Design review: a nanobody against an Alteromonadales Immunity protein 35 domain-containing protein

This site on the Immunity protein 35 domain-containing protein from Alteromonadales mixes exposed hydrophobic side chains with acidic residues and glycine-rich loops. A binder has to cover the greasy patches without leaving nearby carboxylates and backbone groups buried and unpaired. None of these binders has been made or tested, and all structures and binding effects are predictions.

Target sequence: MKINAERAFKILGDELDKLSKESGCELGVIYEDTIQTKDGWIFFYNSSEFLITGDPMDSLAGNGPVFISREGDVKVLDSGRDWEEQL

Starting nanobody: QVQLQESGGGLVQAGGSLRLSCAASGSLRNVYLMGWYRQAPGKQRELVAAILPNGAPYYANSVKGRFTISRDNAANTVYLQMNSLKPEDTAVYYCNVQLKYGRFYFLAYWGQGTQVTVSS

In silico complex, binder last:
């Protein structure tokens, strides 16, 4: 069963909740950077504080983007490689 | 692709000093920052210091006044001068380079880490 973007955003919310607990900070989606591919969506994020302040001390490192397939599968990508190389 | 080579770690007595170096090579376009993270056993990796291309330094509160970050742009090298070291500074120190990918997202490259051990 293929999912739509609205369902993908729901799944993303659940994944970001997990990542937030691991990193210890609130996370925000960088919606202008979202990429839709034929196989799914790539969502970029950073700490919510950084998105507000722009302060490098608030920015995450290693926060690779989240890929969500059209089947609803989730893969957290490596931040040190182009996303094309990981799908 | 960016490769990072750290050096300068070791064992030192409390109150001592160490200088870490990190040489960066590869595709270094649109650098957002260079910096140092550290990770102690059982702890999360934390930012220690960062330096922007314009030379502006940023420090974690726990190291302000004791550590100094600097860079040599011609050599693509970043340094961390660590003075007045405390046992709490014991950790693996990782060099980090971030390249602009978007306004708020960056590609992140890491060194393999260099151990710093501060004995009491």
């Amino acid at each position: 069963m293929k999912i739509n973007a609205e369902r993908a955003f729901k799944i993303l919310g659940d994944e970001l909740d997990k990542l937030s607990k691991e990193s210890g900070c609130e996370l925000g989606v960088i919606y202008e950077d979202t990429i839709q591919t034929k196989d799914g969506w790539i969502f970029f994020y950073n700490s919510s504080e950084f998105l507000i302040t722009g302060d490098p001390m608030d920015s995450l490192a290693g926060n690779g983007p989240v890929f969500i397939s059209r089947e609803g599968d989730v893969k957290v990508l490596d931040s040190g490689r182009d996303w094309e190389e990981q799908l | 692709q960016v490769q990072l080579q750290e050096s300068g770690g070791g064992l030192v007595q409390a109150g001592g000093s160490l200088r870490l170096s990190c040489a960066a090579s590869g595709s270094l376009r649109n650098v957002y920052l260079m910096g140092w993270y550290r990770q102690a056993p059982g702890k999360q990796r934390e930012l220690v210091a960062a330096i922007l291309p314009n030379g502006a330094p940023y420090y974690a509160n726990s190291v302000k006044g004791r550590f100094t970050i600097s860079r040599d742009n011609a050599a693509n090298t970043v340094y961390l001068q660590m003075n007045s070291l405390k046992p709490e500074d014991t950790a693996v120190y990782y060099c980090n380079v971030q390249l602009k990918y978007g306004r708020f997202y960056f590609l992140a490259y890491w060194g393999q880490g260099t151990q710093v051990t501060v004995s009491s």

Numbering is sequential along each chain and follows no antibody scheme. At the start, the binder's CDR3 sets Tyr101 and Tyr105 against target Phe44, and its Phe104 and Phe106 against target Phe50. Binder Tyr32, Leu47, Leu52 and Tyr58 cover target Pro56 and Met57. Every edit is to the binder, and each mutant is built on the running best.

1. The predicted verdict on p.Tyr105Gly is strongly detrimental. The tyrosine lies against target Phe44, Asn63 and Pro65, and the mutant has no reliable docking arrangement. Glycine removes the ring and loosens the backbone, and either could explain the loss.

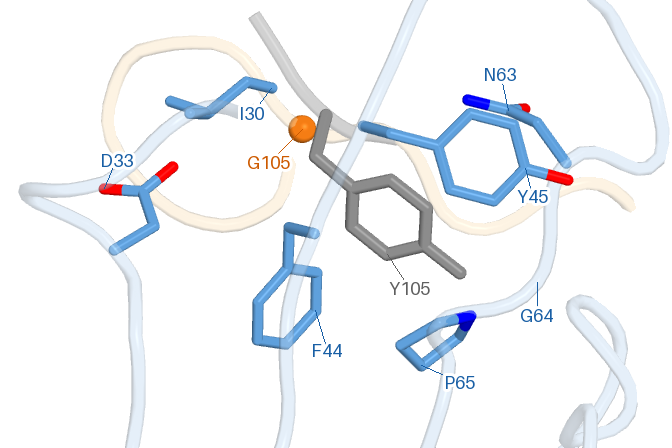
Binder p.Tyr105Gly, with the old side chain gray, the new residue orange, and target residues including Phe44, Asn63 and Pro65 blue. In every panel, a dashed line is a polar contact in that particular model; only those that persist from model to model count as bonds in the text.

2. Relative to the running best, p.Tyr58Asn with p.Gln98Arg is predicted to bind worse. In CDR2, Asn58 keeps target Met57 but loses Pro56. In CDR3, Arg98 turns a glancing contact into hydrogen bonds with target Ser59 and Leu60 and packing against Ala61, apparently too little to offset the pair's costs.

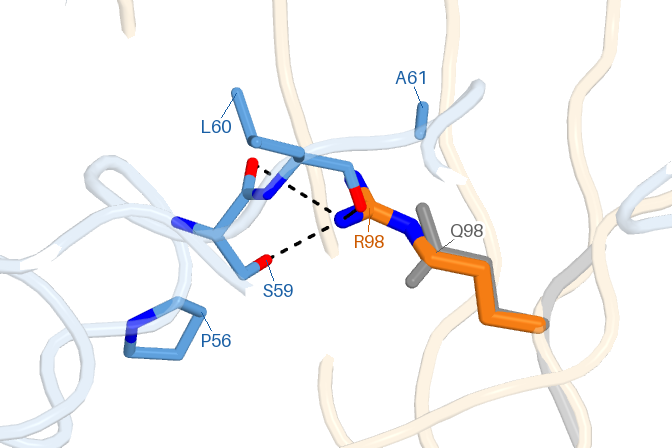
Binder p.Gln98Arg beside target Ser59, Leu60 and Ala61.

3. Combining p.Tyr105Leu and p.Ala108Ser is expected to weaken binding greatly. The mutant cannot be placed with confidence. Leucine may be a poor substitute for the flat ring on target Phe44, but Ala108, which pairs backbone to backbone with target Ser79, changes too.

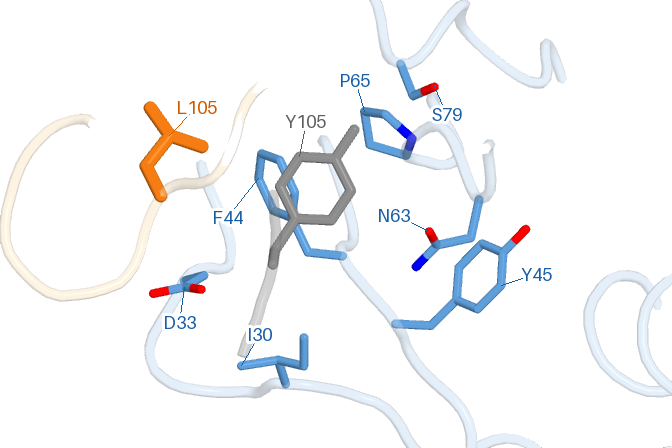
Binder p.Tyr105Leu, laid onto the earlier pose, with target Phe44, Asn63 and Pro65.

4. Together, p.Tyr58Asn, p.Phe104Leu and p.Leu107Glu render the binder far less potent in prediction. No dependable pose emerges. The edits remove rings from target Pro56 and Met57 and from the Ile30, Phe50 and Leu51 patch, and add an acid near target Asp82. Any of these could contribute.

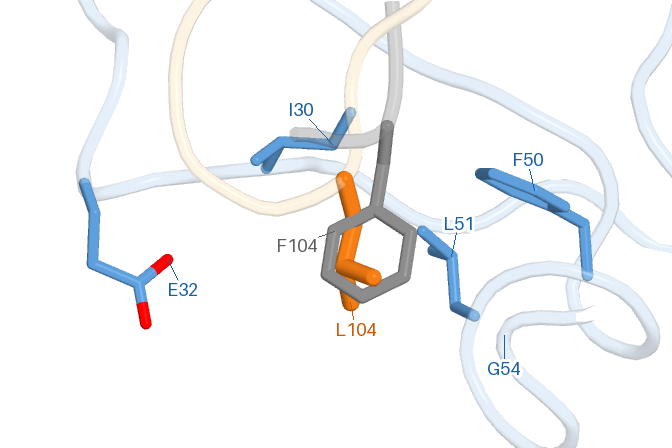
Binder p.Phe104Leu with target Ile30, Phe50 and Leu51.

5. Against the target, the p.Gly102Ser form is predicted to outperform the running best. Glycine only grazes target Asp33, whereas serine hydrogen-bonds to it, a plausible source of the gain. Nearby, binder Tyr101 loses its hydrogen bond to target Trp83, and binder Tyr105 trades contact with target Pro65 for a bond to the Asn63 backbone. The edit is carried forward.

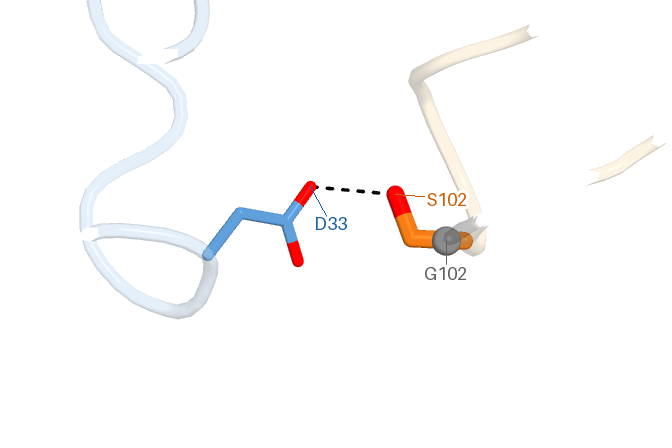
Binder p.Gly102Ser beside target Asp33.

6. With p.Phe106Leu, p.Leu107Gln and p.Tyr109Ser, the modelled grip is far worse. The binder's placement becomes uncertain. Leu107 has little contact to lose, so the likelier causes are the rings taken from target Phe50 and Gly80, along with the tyrosine's hydrogen bond to that glycine's backbone.

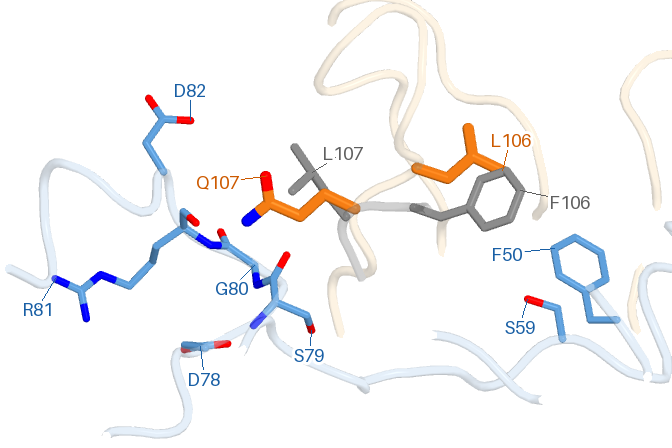
Binder p.Phe106Leu and p.Leu107Gln, laid onto the earlier pose, with target Phe50, Ser79 and Gly80.

7. For p.Tyr58Lys, p.Lys100Arg and p.Phe104Tyr, the computed verdict is beneficial. Lys58 gives up target Pro56, keeps Met57 and forms a salt bridge with Asp55. Tyr104 preserves the phenylalanine's contacts, and position 100 has no lasting contact either way. The charge pair may explain the gain, but no edit is isolated. All three are kept.

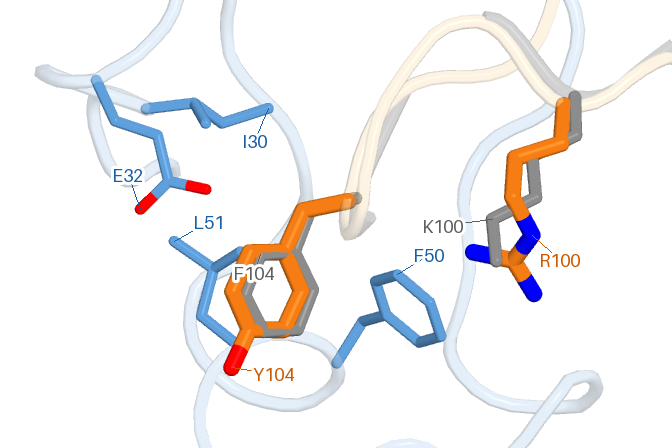
Binder p.Phe104Tyr and p.Lys100Arg with target Ile30, Glu32, Phe50 and Leu51.

8. Relative to the running best, the p.Ser102Glu, p.Tyr105His and p.Leu107Ser mutant is predicted to bind far worse. It finds no convincing pose. Glutamate replaces the hydrogen-bond partner of target Asp33 with a potentially repulsive charge, while histidine offers target Phe44 a smaller, more polar ring.

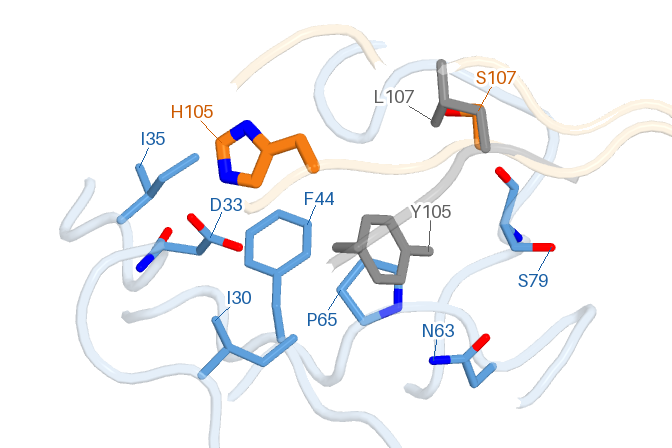
Binder p.Tyr105His and p.Leu107Ser, laid onto the earlier pose, with target Phe44, Asn63 and Ser79.

9. Pairing p.Tyr104Phe with p.Phe106Tyr is expected to weaken binding sharply. The contacts do not explain this: position 104 keeps its partners, Tyr106 holds target Phe50 and adds Ser59, and neighbouring residues gain packing. Since earlier designs accommodate Phe104, suspicion falls on the new hydroxyl at 106, though it is never tried alone.

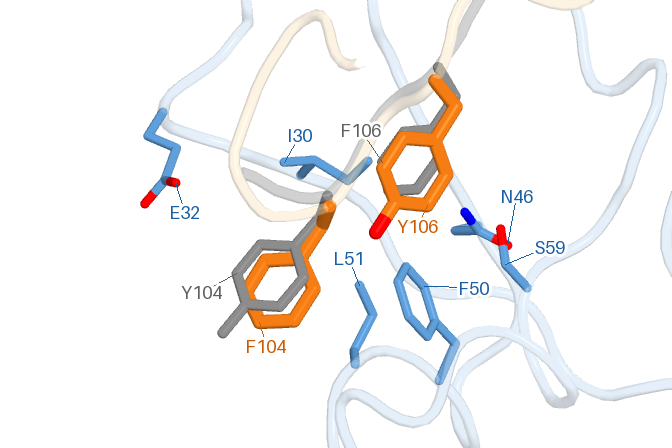
Binder p.Tyr104Phe and p.Phe106Tyr with target Ile30, Phe50, Leu51 and Ser59.

10. The edit p.Pro53Gly is predicted to render the binder more potent. Neither residue at this CDR2 position keeps contact with the target, so the effect appears indirect, perhaps from freeing the backbone of proline's constraint. Gly53 is carried forward.

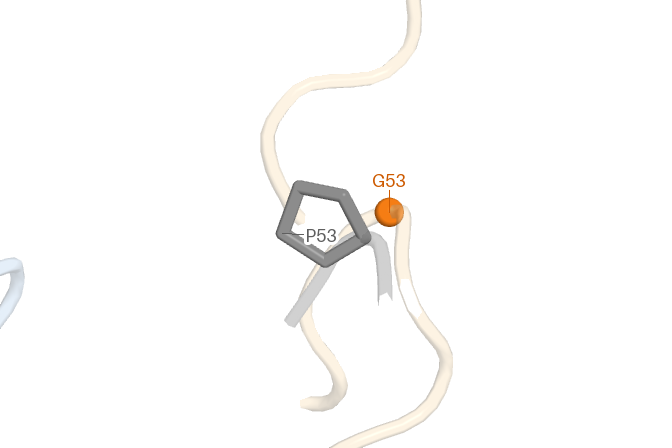
Binder p.Pro53Gly, with no target residue near enough to draw.

11. The form bearing p.Val31Leu and p.Ala108Asp is computed to perform better than the running best. Asp108 keeps the backbone pairing with target Ser79 and adds hydrogen bonds to that serine and to the target Gly62 backbone. Position 31 in CDR1 stays off the interface, making aspartate the likelier contributor. Both edits are kept.

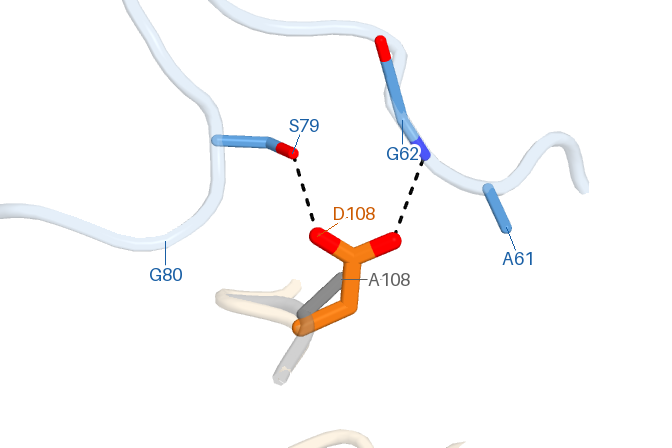
Binder p.Ala108Asp with target Ala61, Gly62, Ser79 and Gly80.

12. With p.Tyr105Ser, the binder is expected to grip the target worse. Serine finds a hydrogen bond to target Asp33 but abandons Phe44, Asn63 and Pro65. A small polar contact apparently cannot replace the surface that the ring covers.

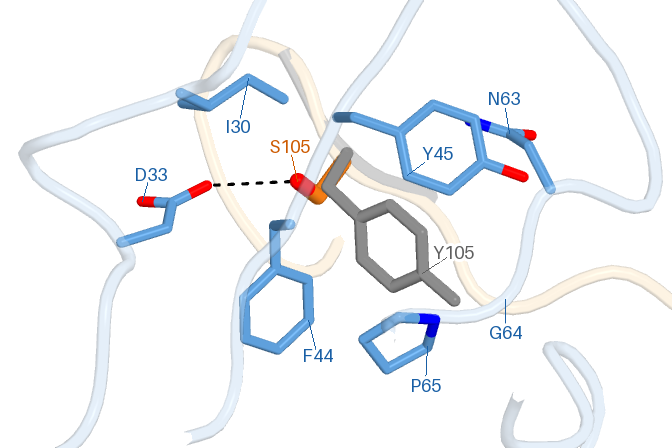
Binder p.Tyr105Ser with target Asp33, Phe44, Asn63 and Pro65.

13. For p.Leu33Ala, p.Tyr59Ala and p.Tyr101Trp, the predicted net effect is inconsequential. The alanines replace side chains that merely brush target Pro56 and Met57. Trp101 keeps target Phe44 and also reaches Asp33, suggesting room for a larger ring. The running best is unchanged.

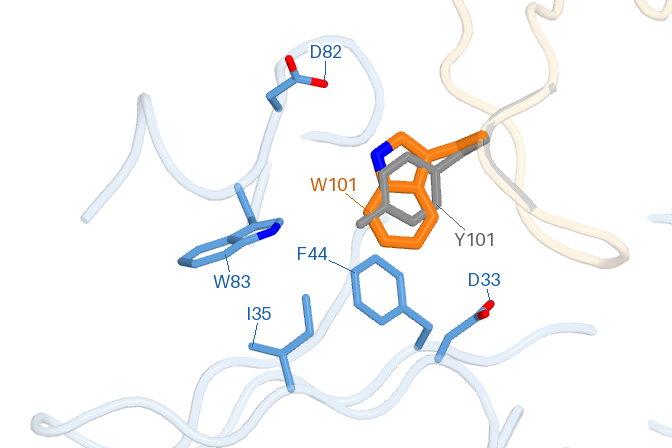
Binder p.Tyr101Trp with target Asp33, Phe44 and Trp83.

14. Relative to the running best, p.Tyr32Leu with p.Tyr109Ser is predicted to bind far worse. Leu32 in CDR1 still meets target Pro56, but Ser109 loses the tyrosine's hold on target Gly80. Glycine exposes backbone on which a ring can lie, so this loss is a plausible cause, though both edits may matter.

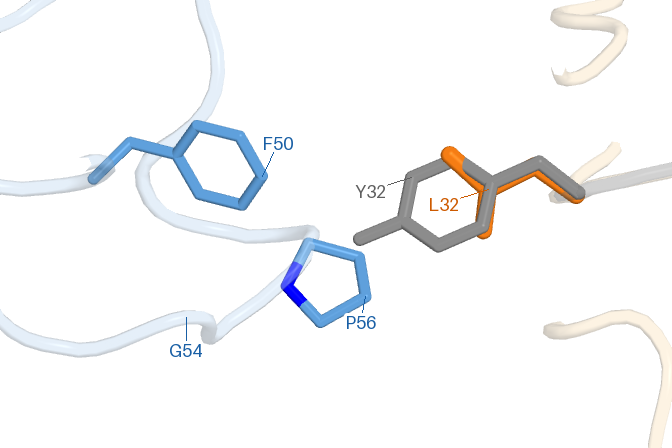
Binder p.Tyr32Leu with target Phe50, Gly54 and Pro56.

15. The combination of p.Tyr101Ile, p.Tyr105Phe and p.Asp108Ala is expected to weaken binding. Ile101 leaves target Phe44, Phe105 keeps target Phe44 and Pro65 but loses Asn63, and Ala108 retains only the backbone pairing. Binder Lys58 also slips from target Met57. The cost cannot be assigned to one edit.

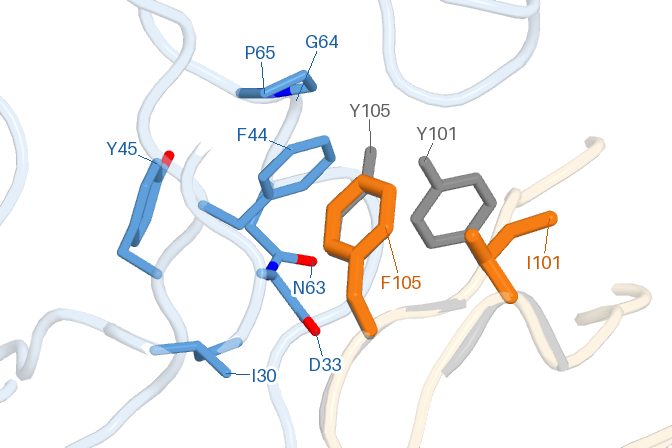
Binder p.Tyr105Phe and p.Tyr101Ile with target Phe44, Asn63 and Pro65.

16. In prediction, p.Tyr32Arg renders the binder less potent. Arginine still touches target Pro56, and binder Tyr105 gains target Gly64, so the contacts alone give no reason. An aromatic face may suit the proline ring better than a flexible, charged chain does.

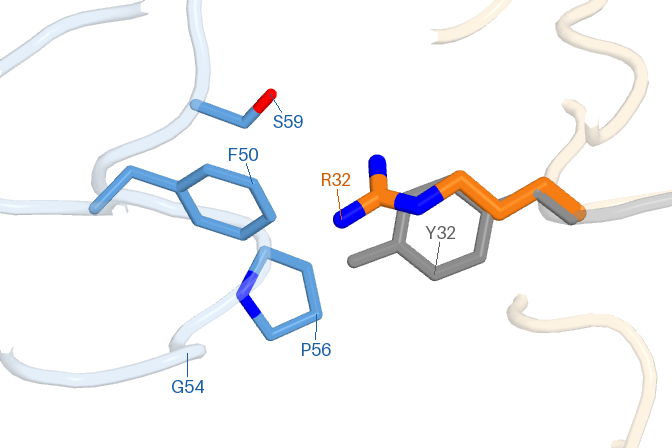
Binder p.Tyr32Arg with target Phe50, Gly54, Pro56 and Ser59.

17. Against the target, the p.Leu52Phe form is modelled to perform worse than the running best. Both CDR2 side chains rest on target Pro56, but binder Tyr105 loses target Pro65. The extra bulk may shift how the binder sits.

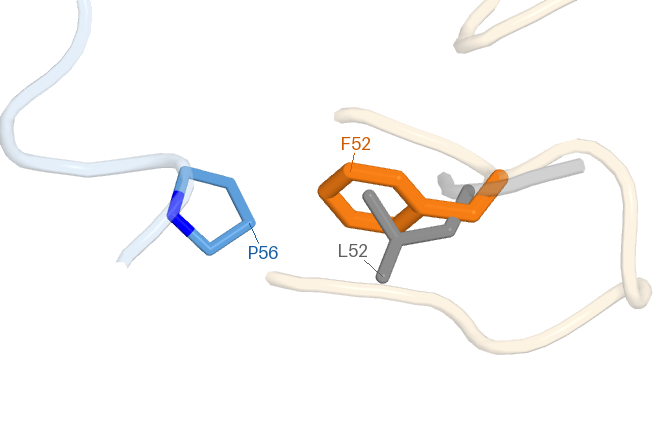
Binder p.Leu52Phe beside target Pro56.

18. With p.Lys58Tyr, p.Tyr104His and p.Tyr105Ile, the predicted grip is far worse. Position 58 keeps its partners, but His104 loses target Ile30 and the backbone hydrogen bond to Asn46. Ile105 keeps target Phe44 while exchanging Asn63 and Pro65 for Ile30, Asp33 and Trp83. Binder Tyr101 moves from target Phe44 to Trp83, suggesting that CDR3 settles less favourably.

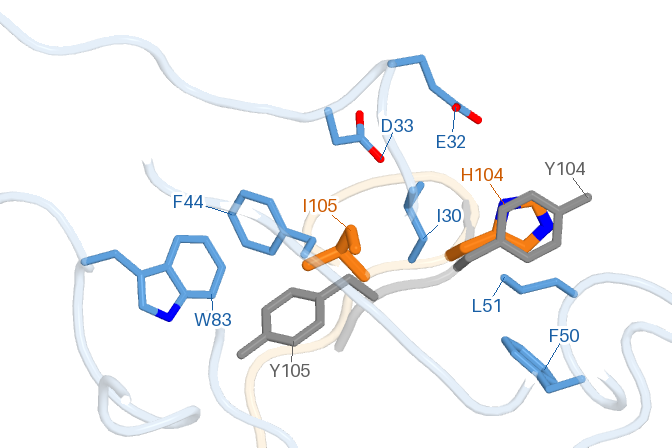
Binder p.Tyr105Ile and p.Tyr104His with target Ile30, Phe44, Phe50 and Trp83.

The best design overall is mutant 11, predicted to bind far better than the start, with a confidently modelled interface. It carries p.Val31Leu, p.Pro53Gly, p.Tyr58Lys, p.Lys100Arg, p.Gly102Ser, p.Phe104Tyr and p.Ala108Asp.

Final nanobody: QVQLQESGGGLVQAGGSLRLSCAASGSLRNLYLMGWYRQAPGKQRELVAAILGNGAPKYANSVKGRFTISRDNAANTVYLQMNSLKPEDTAVYYCNVQLRYSRYYFLDYWGQGTQVTVSS

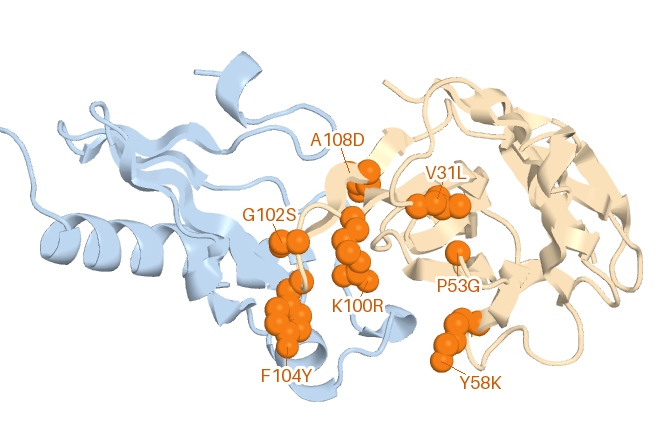
The whole final complex, with the target pale blue, the binder pale orange and side chains that differ from the start as orange spheres.

The predictions favor an aromatic CDR3: a ring at binder position 101 and tyrosine at 105 against target Phe44, Tyr104 and Phe106 around target Phe50, and Tyr109 over target Gly80. Beside these, they favor short hydrogen-bonding side chains, with Ser102 facing target Asp33 and, less certainly, Asp108 between target Gly62 and Ser79. Around target Pro56 and Met57, they favor binder Tyr32 and Leu52, with glycine at 53. Lys58 belongs to a favourable combination, although its salt bridge is absent from the final model.

The changes to avoid, by the same predictions, are small or aliphatic replacements for the CDR3 rings, especially at 105, arginine at 32 and phenylalanine at 52. Histidine at 104 or 105, glutamate at 102 and tyrosine at 106 are also suspect, though each appears only alongside other edits.